The starting design is a nanobody directed against the small ribosomal subunit protein uS15 of Methylorubrum extorquens. All structures and effects described here are model predictions, and none has been tested by experiment.

The target sequence is: MSITAERKTALIKDYAKGNKDTGSPEVQIAILTERITNLTAHFKTHGKDNHSRRGLLKLVSQRRSLLDYLKRKEEARYRTLIERLGIRR

The starting nanobody is: QVQLQESGGGLVQPGGSLRLSCAASGSSFSTIIEGWYRQVPGKERELVATIDSSGAIEFADSARGRFTISRGNAKNTVYLQMNNLKPEDTAVYYCWSLYIGAGIFETWGQGTQVTVSS

Folding the sequences together gives this model.
Amino acid sequence: MSITAERKTALIKDYAKGNKDTGSPEVQIAILTERITNLTAHFKTHGKDNHSRRGLLKLVSQRRSLLDYLKRKEEARYRTLIERLGIRR
Amino acid sequence: QVQLQESGGGLVQPGGSLRLSCAASGSSFSTIIEGWYRQVPGKERELVATIDSSGAIEFADSARGRFTISRGNAKNTVYLQMNNLKPEDTAVYYCWSLYIGAGIFETWGQGTQVTVSS
């Protein structure tokens, strides 16, 4: 399992922008980043796991799409988010 | 930061072959997966082939049986050998890497044009 329900709830709380922001790009990207980190750690200890590799590539692609969307629509929010999450640093 | 540079693209007739190269440079990084994507104008980039740190390889259905991916010995180079090329393989080909630095990052090369036409 790449993320627990408790951890997901914490990430939603940390990245939500008030009551209207329960599924915003920031929340979705934060969740994906946690899943990518967890699956990468699993992949390093269980090498040659094709399922984990396919899963990791899917998560990275999903995060890339949301990041590209956010950058196009709200560049200031995009820059704040990537700094906060450590993406591209 | 990891930087990627592609080479080897060009014009080729149907049934022909090309070999693309991707040179990686940078410091303080550990590669998780390397690979190649391609993009036809007006469409999203699509995965072609990957190779991971253990040497495990995966191909998209469109490439399986015709393309080969490999690493250079002791060098930070990844190759894509493309055989039996078809007009539908015409695209910009991008080298791609997922690596560990201060976090988990992906990076892209600048792209190299492959054109398959008679």

Residues are numbered sequentially along each chain rather than by an antibody scheme, and substitutions always refer to the binder. The nanobody lies across a largely helical surface. In CDR1, I32 rests on target T40 and F43, and I33 on target L57. In CDR2, D52 forms a salt bridge with target R53, and E58 with target R53 and R54. In CDR3, W96 and L98 cover target L56, L57 and V60, F105 meets the target's C-terminal tail, and E106 pairs with target R64, against which framework W108 also lies.

The first design carries I104W in CDR3, where isoleucine touches target I36 and T40 and makes a backbone hydrogen bond to R63. With I104W, the binder is predicted to bind more avidly, and this becomes the working design. Tryptophan keeps I36 and T40, lies against R63 and hydrogen bonds to T37 in place of the backbone bond. The patch appears to accept a ring that is both greasy and able to donate a hydrogen bond, though the gain need not come from size.

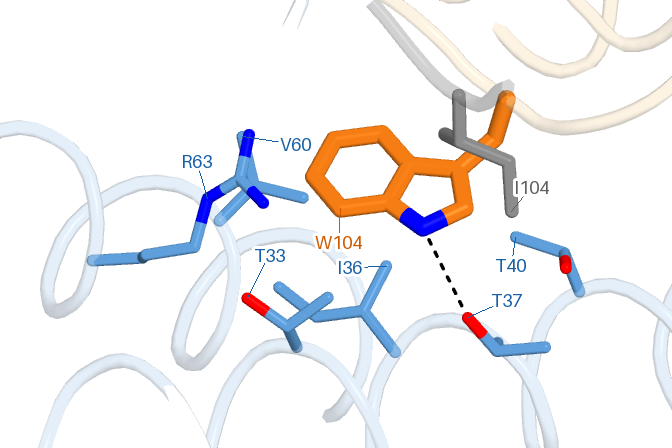
I104W beside target I36, T37, T40 and R63, with the old side chain gray, the new one orange and target residues blue. Throughout, dashed lines are the polar contacts of just the one model drawn; the text goes by what most predictions agree on, which may be fewer bonds.

Next comes S54Y/I100S. S54, in CDR2, initially touches target K48, and I100, in CDR3, touches target T40 and K44. The variant gains predicted affinity and is carried forward. Y54 lies on target F43 and G47 and hydrogen bonds to the backbone of K44, while S100 retains only K44. Tyrosine plausibly suits this helix end by offering a ring to F43 and a hydroxyl to the main chain, but the two substitutions are not separated.

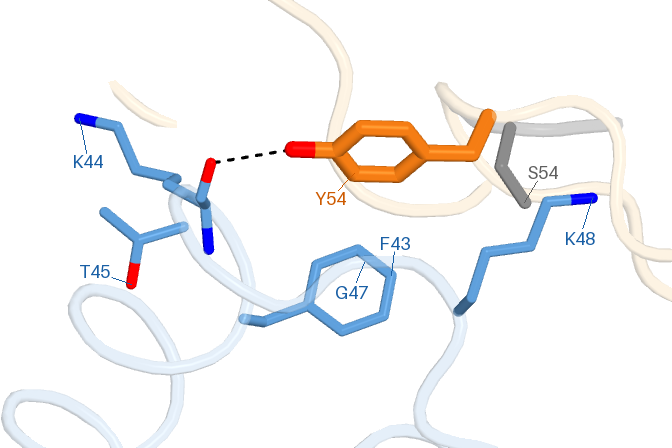
S54Y with target F43, K44, G47 and K48.

T50K alters a CDR2 threonine that sits against target L57. Checked in silico, it looks like a large downgrade, and no reliable pose emerges. A long, positively charged side chain is probably ill suited to a leucine flanked by the target's arginines.

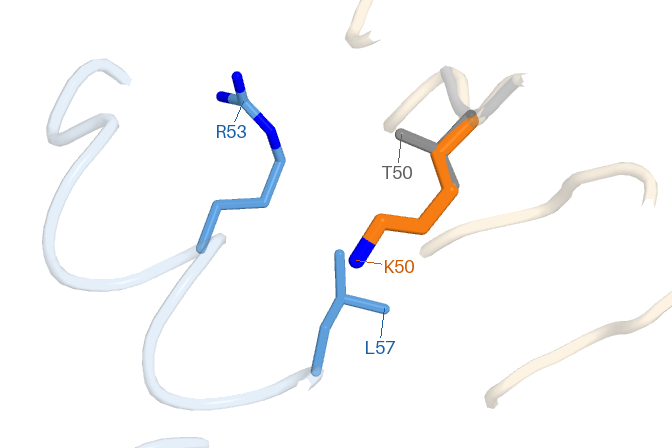
T50K overlaid on the earlier pose, with target R53 and L57.

A56G removes a CDR2 methyl group that only grazes target R53. Set against the working design, the variant is predicted to be an equivalent binder and is not kept. Glycine grazes R53 too, suggesting that the methyl contributes little.

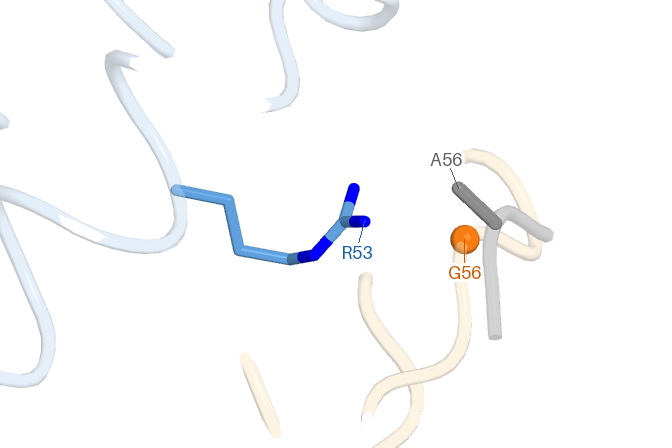
A56G beside target R53.

F105W enlarges the CDR3 ring resting on target R88. Engineered into the working design, it greatly loosens predicted binding. The tryptophan reaches target I87 as well as R88, but neighbouring W104 loses its packing on target R63. The larger ring may unsettle the loop, so added contact need not mean a better fit.

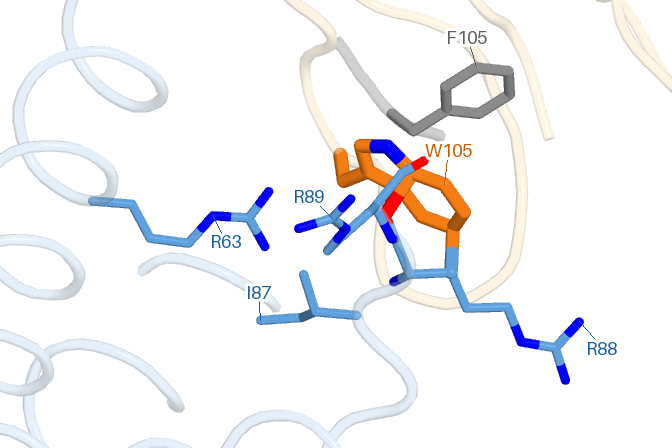
F105W with target R63, I87, R88 and R89.

D52E/Y54F/E58D alters CDR2, where D52 contacts target F43 and R53, Y54 caps the helix end, and E58 pairs with target R53 and R54. With these substitutions, the binder is expected to bind far less avidly. E52 keeps its salt bridge, but F54 has no hydroxyl for the target backbone and touches only K44, while the shorter D58 makes no lasting contact. Preserving charge and aromaticity is evidently not enough, perhaps because reach and hydrogen bonding also matter.

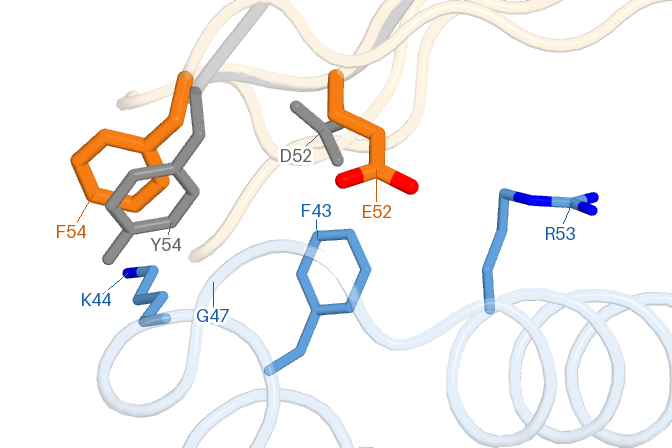
Y54F and D52E near target F43, K44, G47 and R53, with the old binder overlaid on the new pose.

I33W/T50W/W96Y changes residues from each CDR that converge on target L57, with I33 also touching R53. The variant suffers a large predicted loss of affinity and cannot be placed with confidence. Two new tryptophans around one leucine probably overcrowd the site.

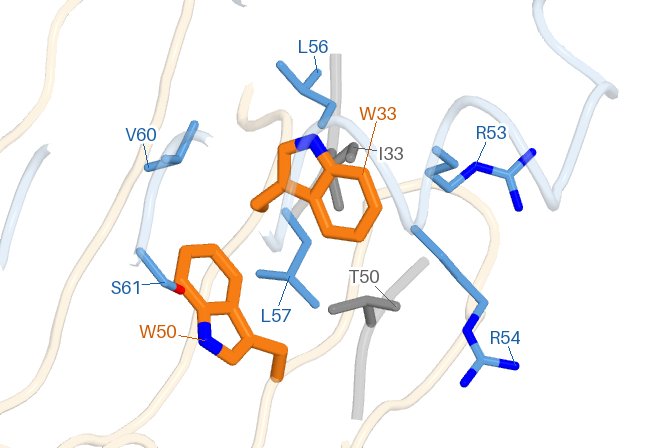
I33W and T50W with target R53, L56, L57 and V60.

W104V shrinks the residue now contacting target I36, T37 and R63. In silico it looks like a wash, and tryptophan stays. Valine rests on I36 and T40 and restores the backbone bond to R63, while binder S100 gains a hydrogen bond to target K44. These may offset the lost ring, although the contacts do not explain why valine matches tryptophan when the similar isoleucine fell short.

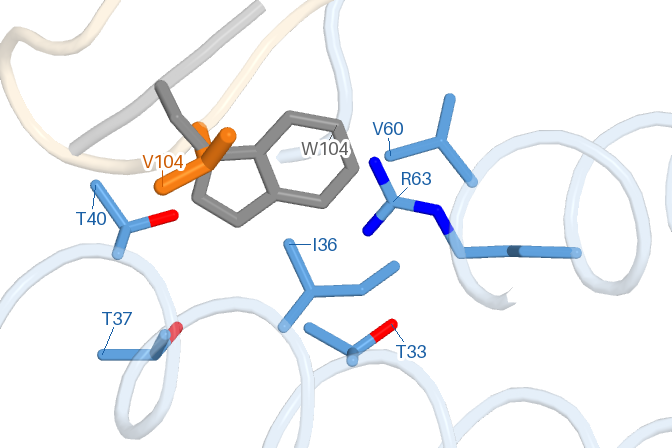
W104V with target I36, T37, T40 and R63.

I32V/E58T shortens the residue on target T40 and F43 and neutralizes the partner of target R53 and R54. Against the working design, this is predicted to be a much weaker binder. V32 no longer reaches F43, T58 forms no salt bridge, and R64 of the binder comes close to the like-charged target R54. Lost packing and poorer electrostatics could each contribute.

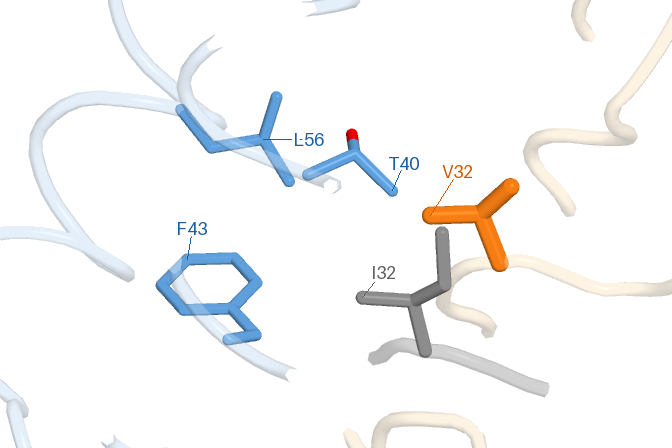
I32V with target T40, F43 and L56.

I32R/Y54H replaces two residues that lie on target F43. Introduced together, they sharply loosen predicted binding. The pose shifts, R32 finds no stable partner, and H54 only brushes target F43 and G47. The exposed phenylalanine probably prefers less polar neighbours.

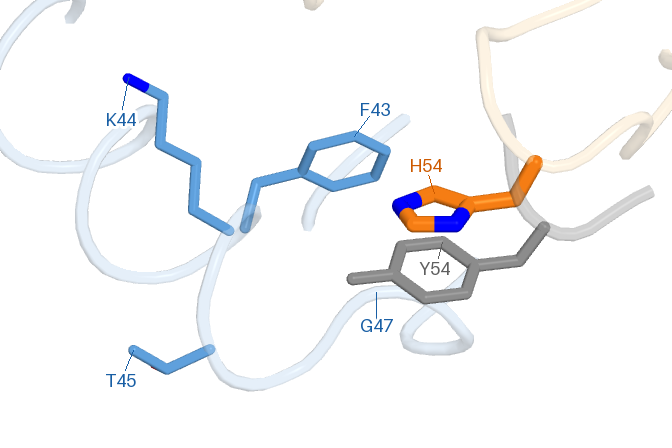
Y54H with target F43, K44 and G47.

I33Y places a ring in CDR1 where isoleucine meets target R53 and L57. With I33Y, the binder is predicted to bind much less avidly. Tyrosine adds target L56 and a hydrogen bond to the R53 backbone, but binder E58 loses its salt bridge to R53, L98 leaves target L56, and W104 no longer packs on target R63. The ring seems to make room for itself at the expense of existing contacts.

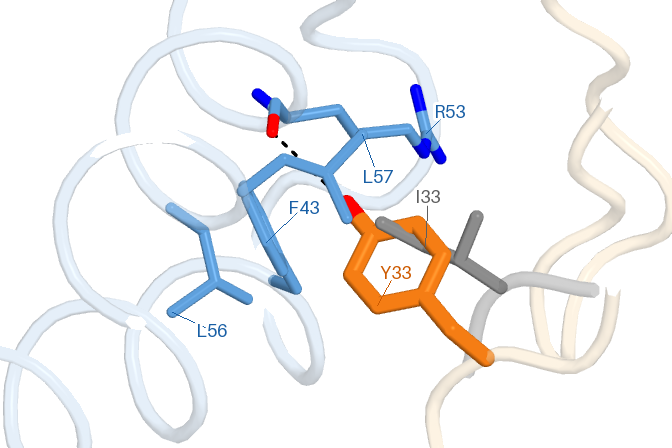
I33Y with target F43, R53, L56 and L57.

In F29W/S53Y/F105T, the original F29 (CDR1) skims target R88, S53 (CDR2) skims target F43, and F105 rests on R88. Predicted affinity falls steeply, with no dependable pose. Added bulk at the margins or the missing ring at 105 could be responsible.

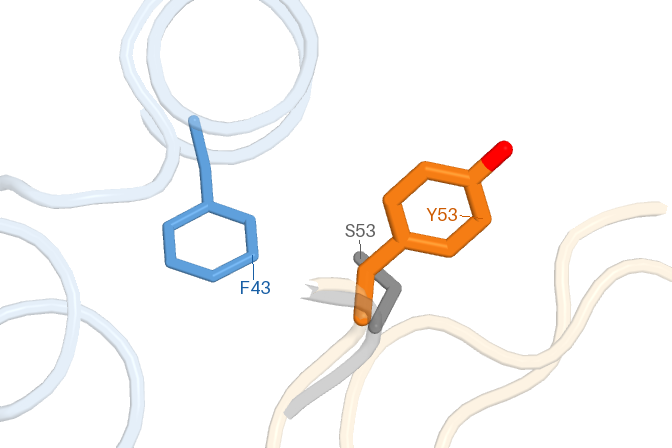
S53Y overlaid on the earlier pose, beside target F43.

F29G/Y54L/F105Y again changes the phenylalanines near target R88, along with the tyrosine on target F43 and G47. The computed result is a large downgrade. G29 loses contact and L54 keeps only G47, whereas Y105 still lies on R88. Leucine's lack of a ring and hydroxyl is one plausible cause.

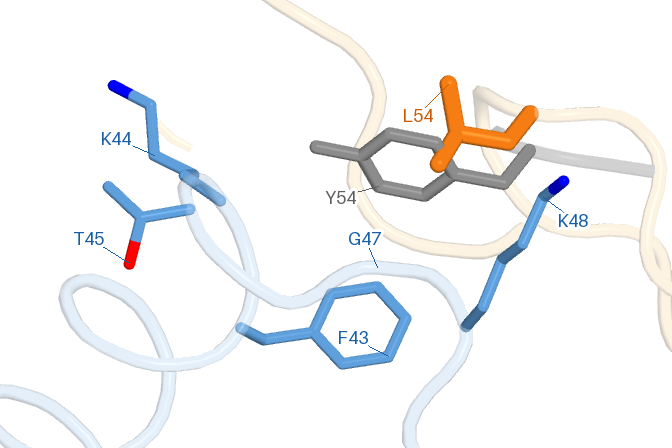
Y54L with target F43, K44 and G47.

D52Q/Y54N/W96Q puts amides in place of the acid paired with target R53 and the rings on target F43 and L57. Compared with the working design, it is predicted to be a far weaker binder and has no well-defined pose. Neutral amides presumably replace neither the charge nor the broad nonpolar surfaces.

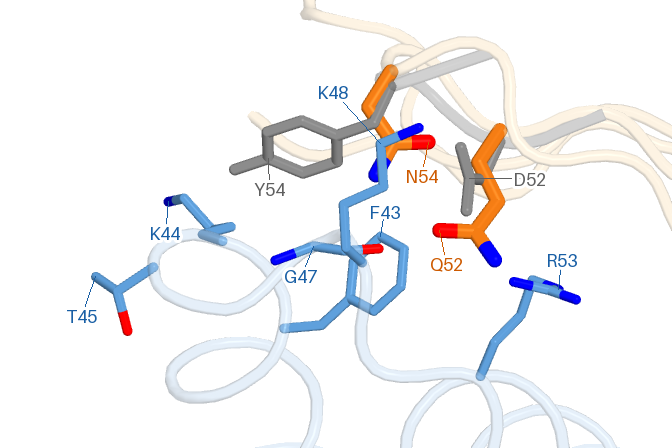
Y54N and D52Q overlaid on the earlier pose, with target F43, K44, G47 and R53.

I57L/A102P/W104V combines substitutions at two residues lacking steady contacts, in CDR2 and CDR3, with replacement of the tryptophan on target I36, T37 and R63. Together they tighten predicted binding, giving a new working design. Binder L57 brushes target R53, P102 brushes target G86, and V104 sits as it did before. F29 now packs on target R88, E106 packs on target R64, and S100 bonds to target K44. Since W104V alone was neutral, the gain probably involves the other substitutions, perhaps through proline stiffening CDR3.

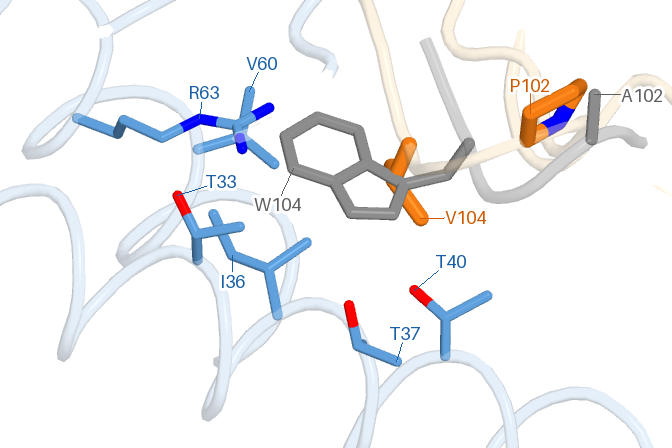
W104V and A102P, with target I36, T37, T40 and R63.

I33L/A56L/E106W changes the residues on target R53 and L57 and the acid paired with target R64. So altered, the binder is expected to bind far less avidly. It adopts a different pose, with L33 on target L56, binder L56 near target R63, L67 and L85, and W106 on target F43 and R53. Losing the salt bridge while adding greasy surface may favor this reorientation.

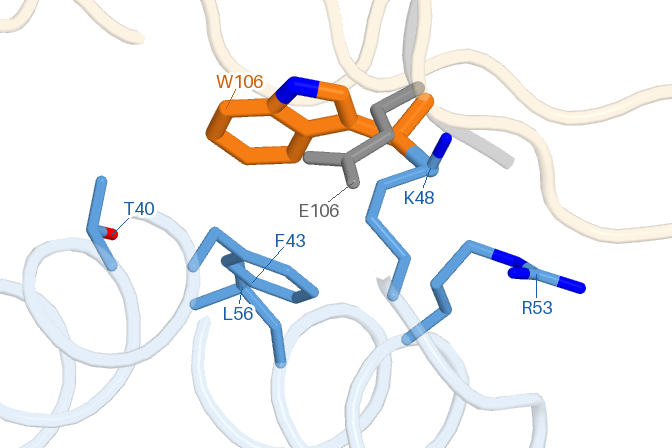
E106W near target T40, F43 and R53, with the old binder overlaid on the new pose.

A56G/E58T/S100T alters the alanine grazing target R53, the acid paired with target R53 and R54, and the serine bonded to target K44. The variant keeps its predicted affinity but is not adopted. T100 makes only light contact, while T58 hydrogen bonds to R53 and packs on target L57. Binder L47 also gains target L57, and the backbone of binder L57 bonds to R53. These contacts may compensate for the lost salt bridges, so E58 seems replaceable in this context.

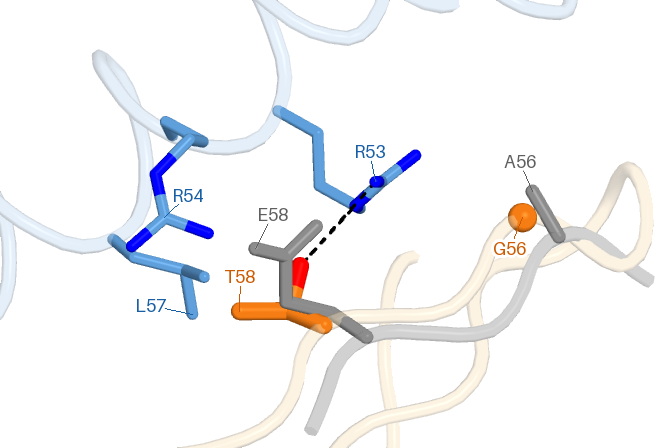
E58T and A56G with target R53, R54 and L57.

F29L/W96Y removes the ring on target R88 and shrinks the one on target L57. In silico this looks like a downgrade. L29 loses R88, while Y96 still touches L57, possibly covering it less well; either could account for the decline.

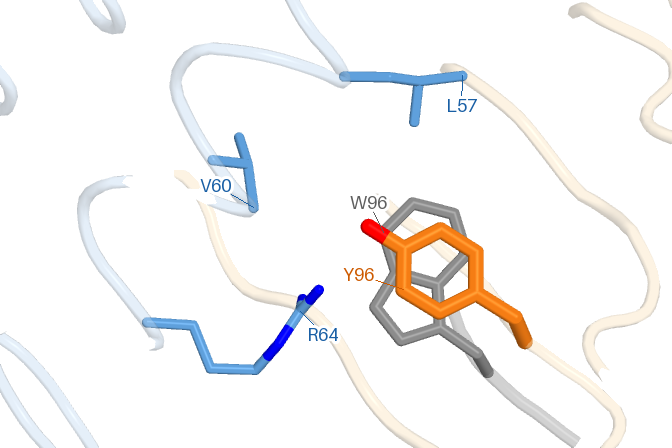
W96Y with target L57, V60 and R64.

F29L/D52S pairs the same substitution near target R88 with loss of the acid on target F43 and R53. Set against the working design, it is predicted to be a far weaker binder. L29 again loses contact, S52 only skims its partners, and Y54 loses a hydrogen bond to the target F43 backbone. The steeper fall than with F29L/W96Y suggests that D52 and its salt bridge help anchor CDR2.

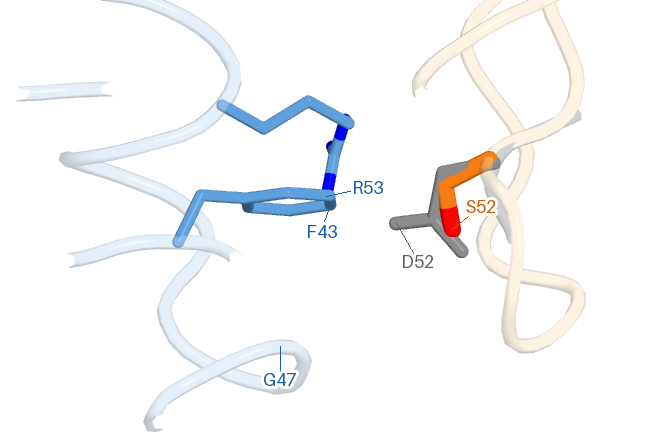
D52S with target F43, G47 and R53.

The best design overall therefore carries S54Y/I57L/I100S/A102P/I104V relative to the start. It has a confidently modelled interface and is predicted to bind far better than the starting nanobody.

Its sequence is: QVQLQESGGGLVQPGGSLRLSCAASGSSFSTIIEGWYRQVPGKERELVATIDSYGALEFADSARGRFTISRGNAKNTVYLQMNNLKPEDTAVYYCWSLYSGPGVFETWGQGTQVTVSS

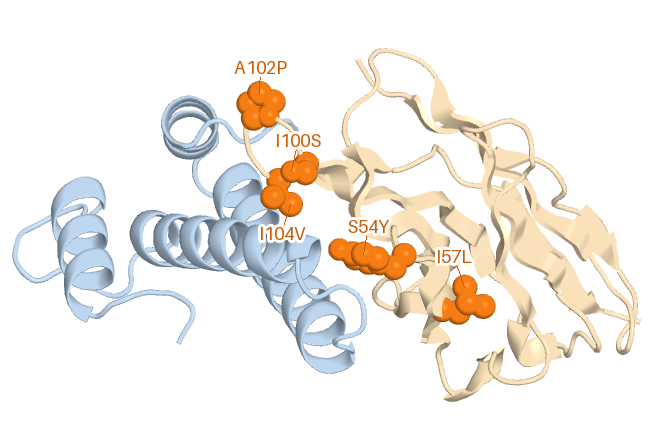
The final complex, with the target pale blue, the binder pale orange and side chains that differ from the start as orange spheres.

The predictions favor a binder that covers this target's nonpolar patches closely and answers the surrounding arginines with acids. Target L56, L57 and V60 are best served by binder I33, W96 and L98 with a small T50, and target F43 by I32 and a tyrosine at 54 that also bonds to the backbone. Target R53 and R64 pair with D52 and E106, while position 58 takes glutamate or, in a suitable context, threonine. Phenylalanines at 29 and 105 suit target R88. Position 104 accepts valine or tryptophan against target I36, and the best design joins that valine with proline at 102 and serine at 100. Several of these preferences rest on combined substitutions. The clearest things to avoid, each predicted to be costly on its own, are lysine at 50, tyrosine at 33 and tryptophan at 105, even when the larger side chain adds contacts.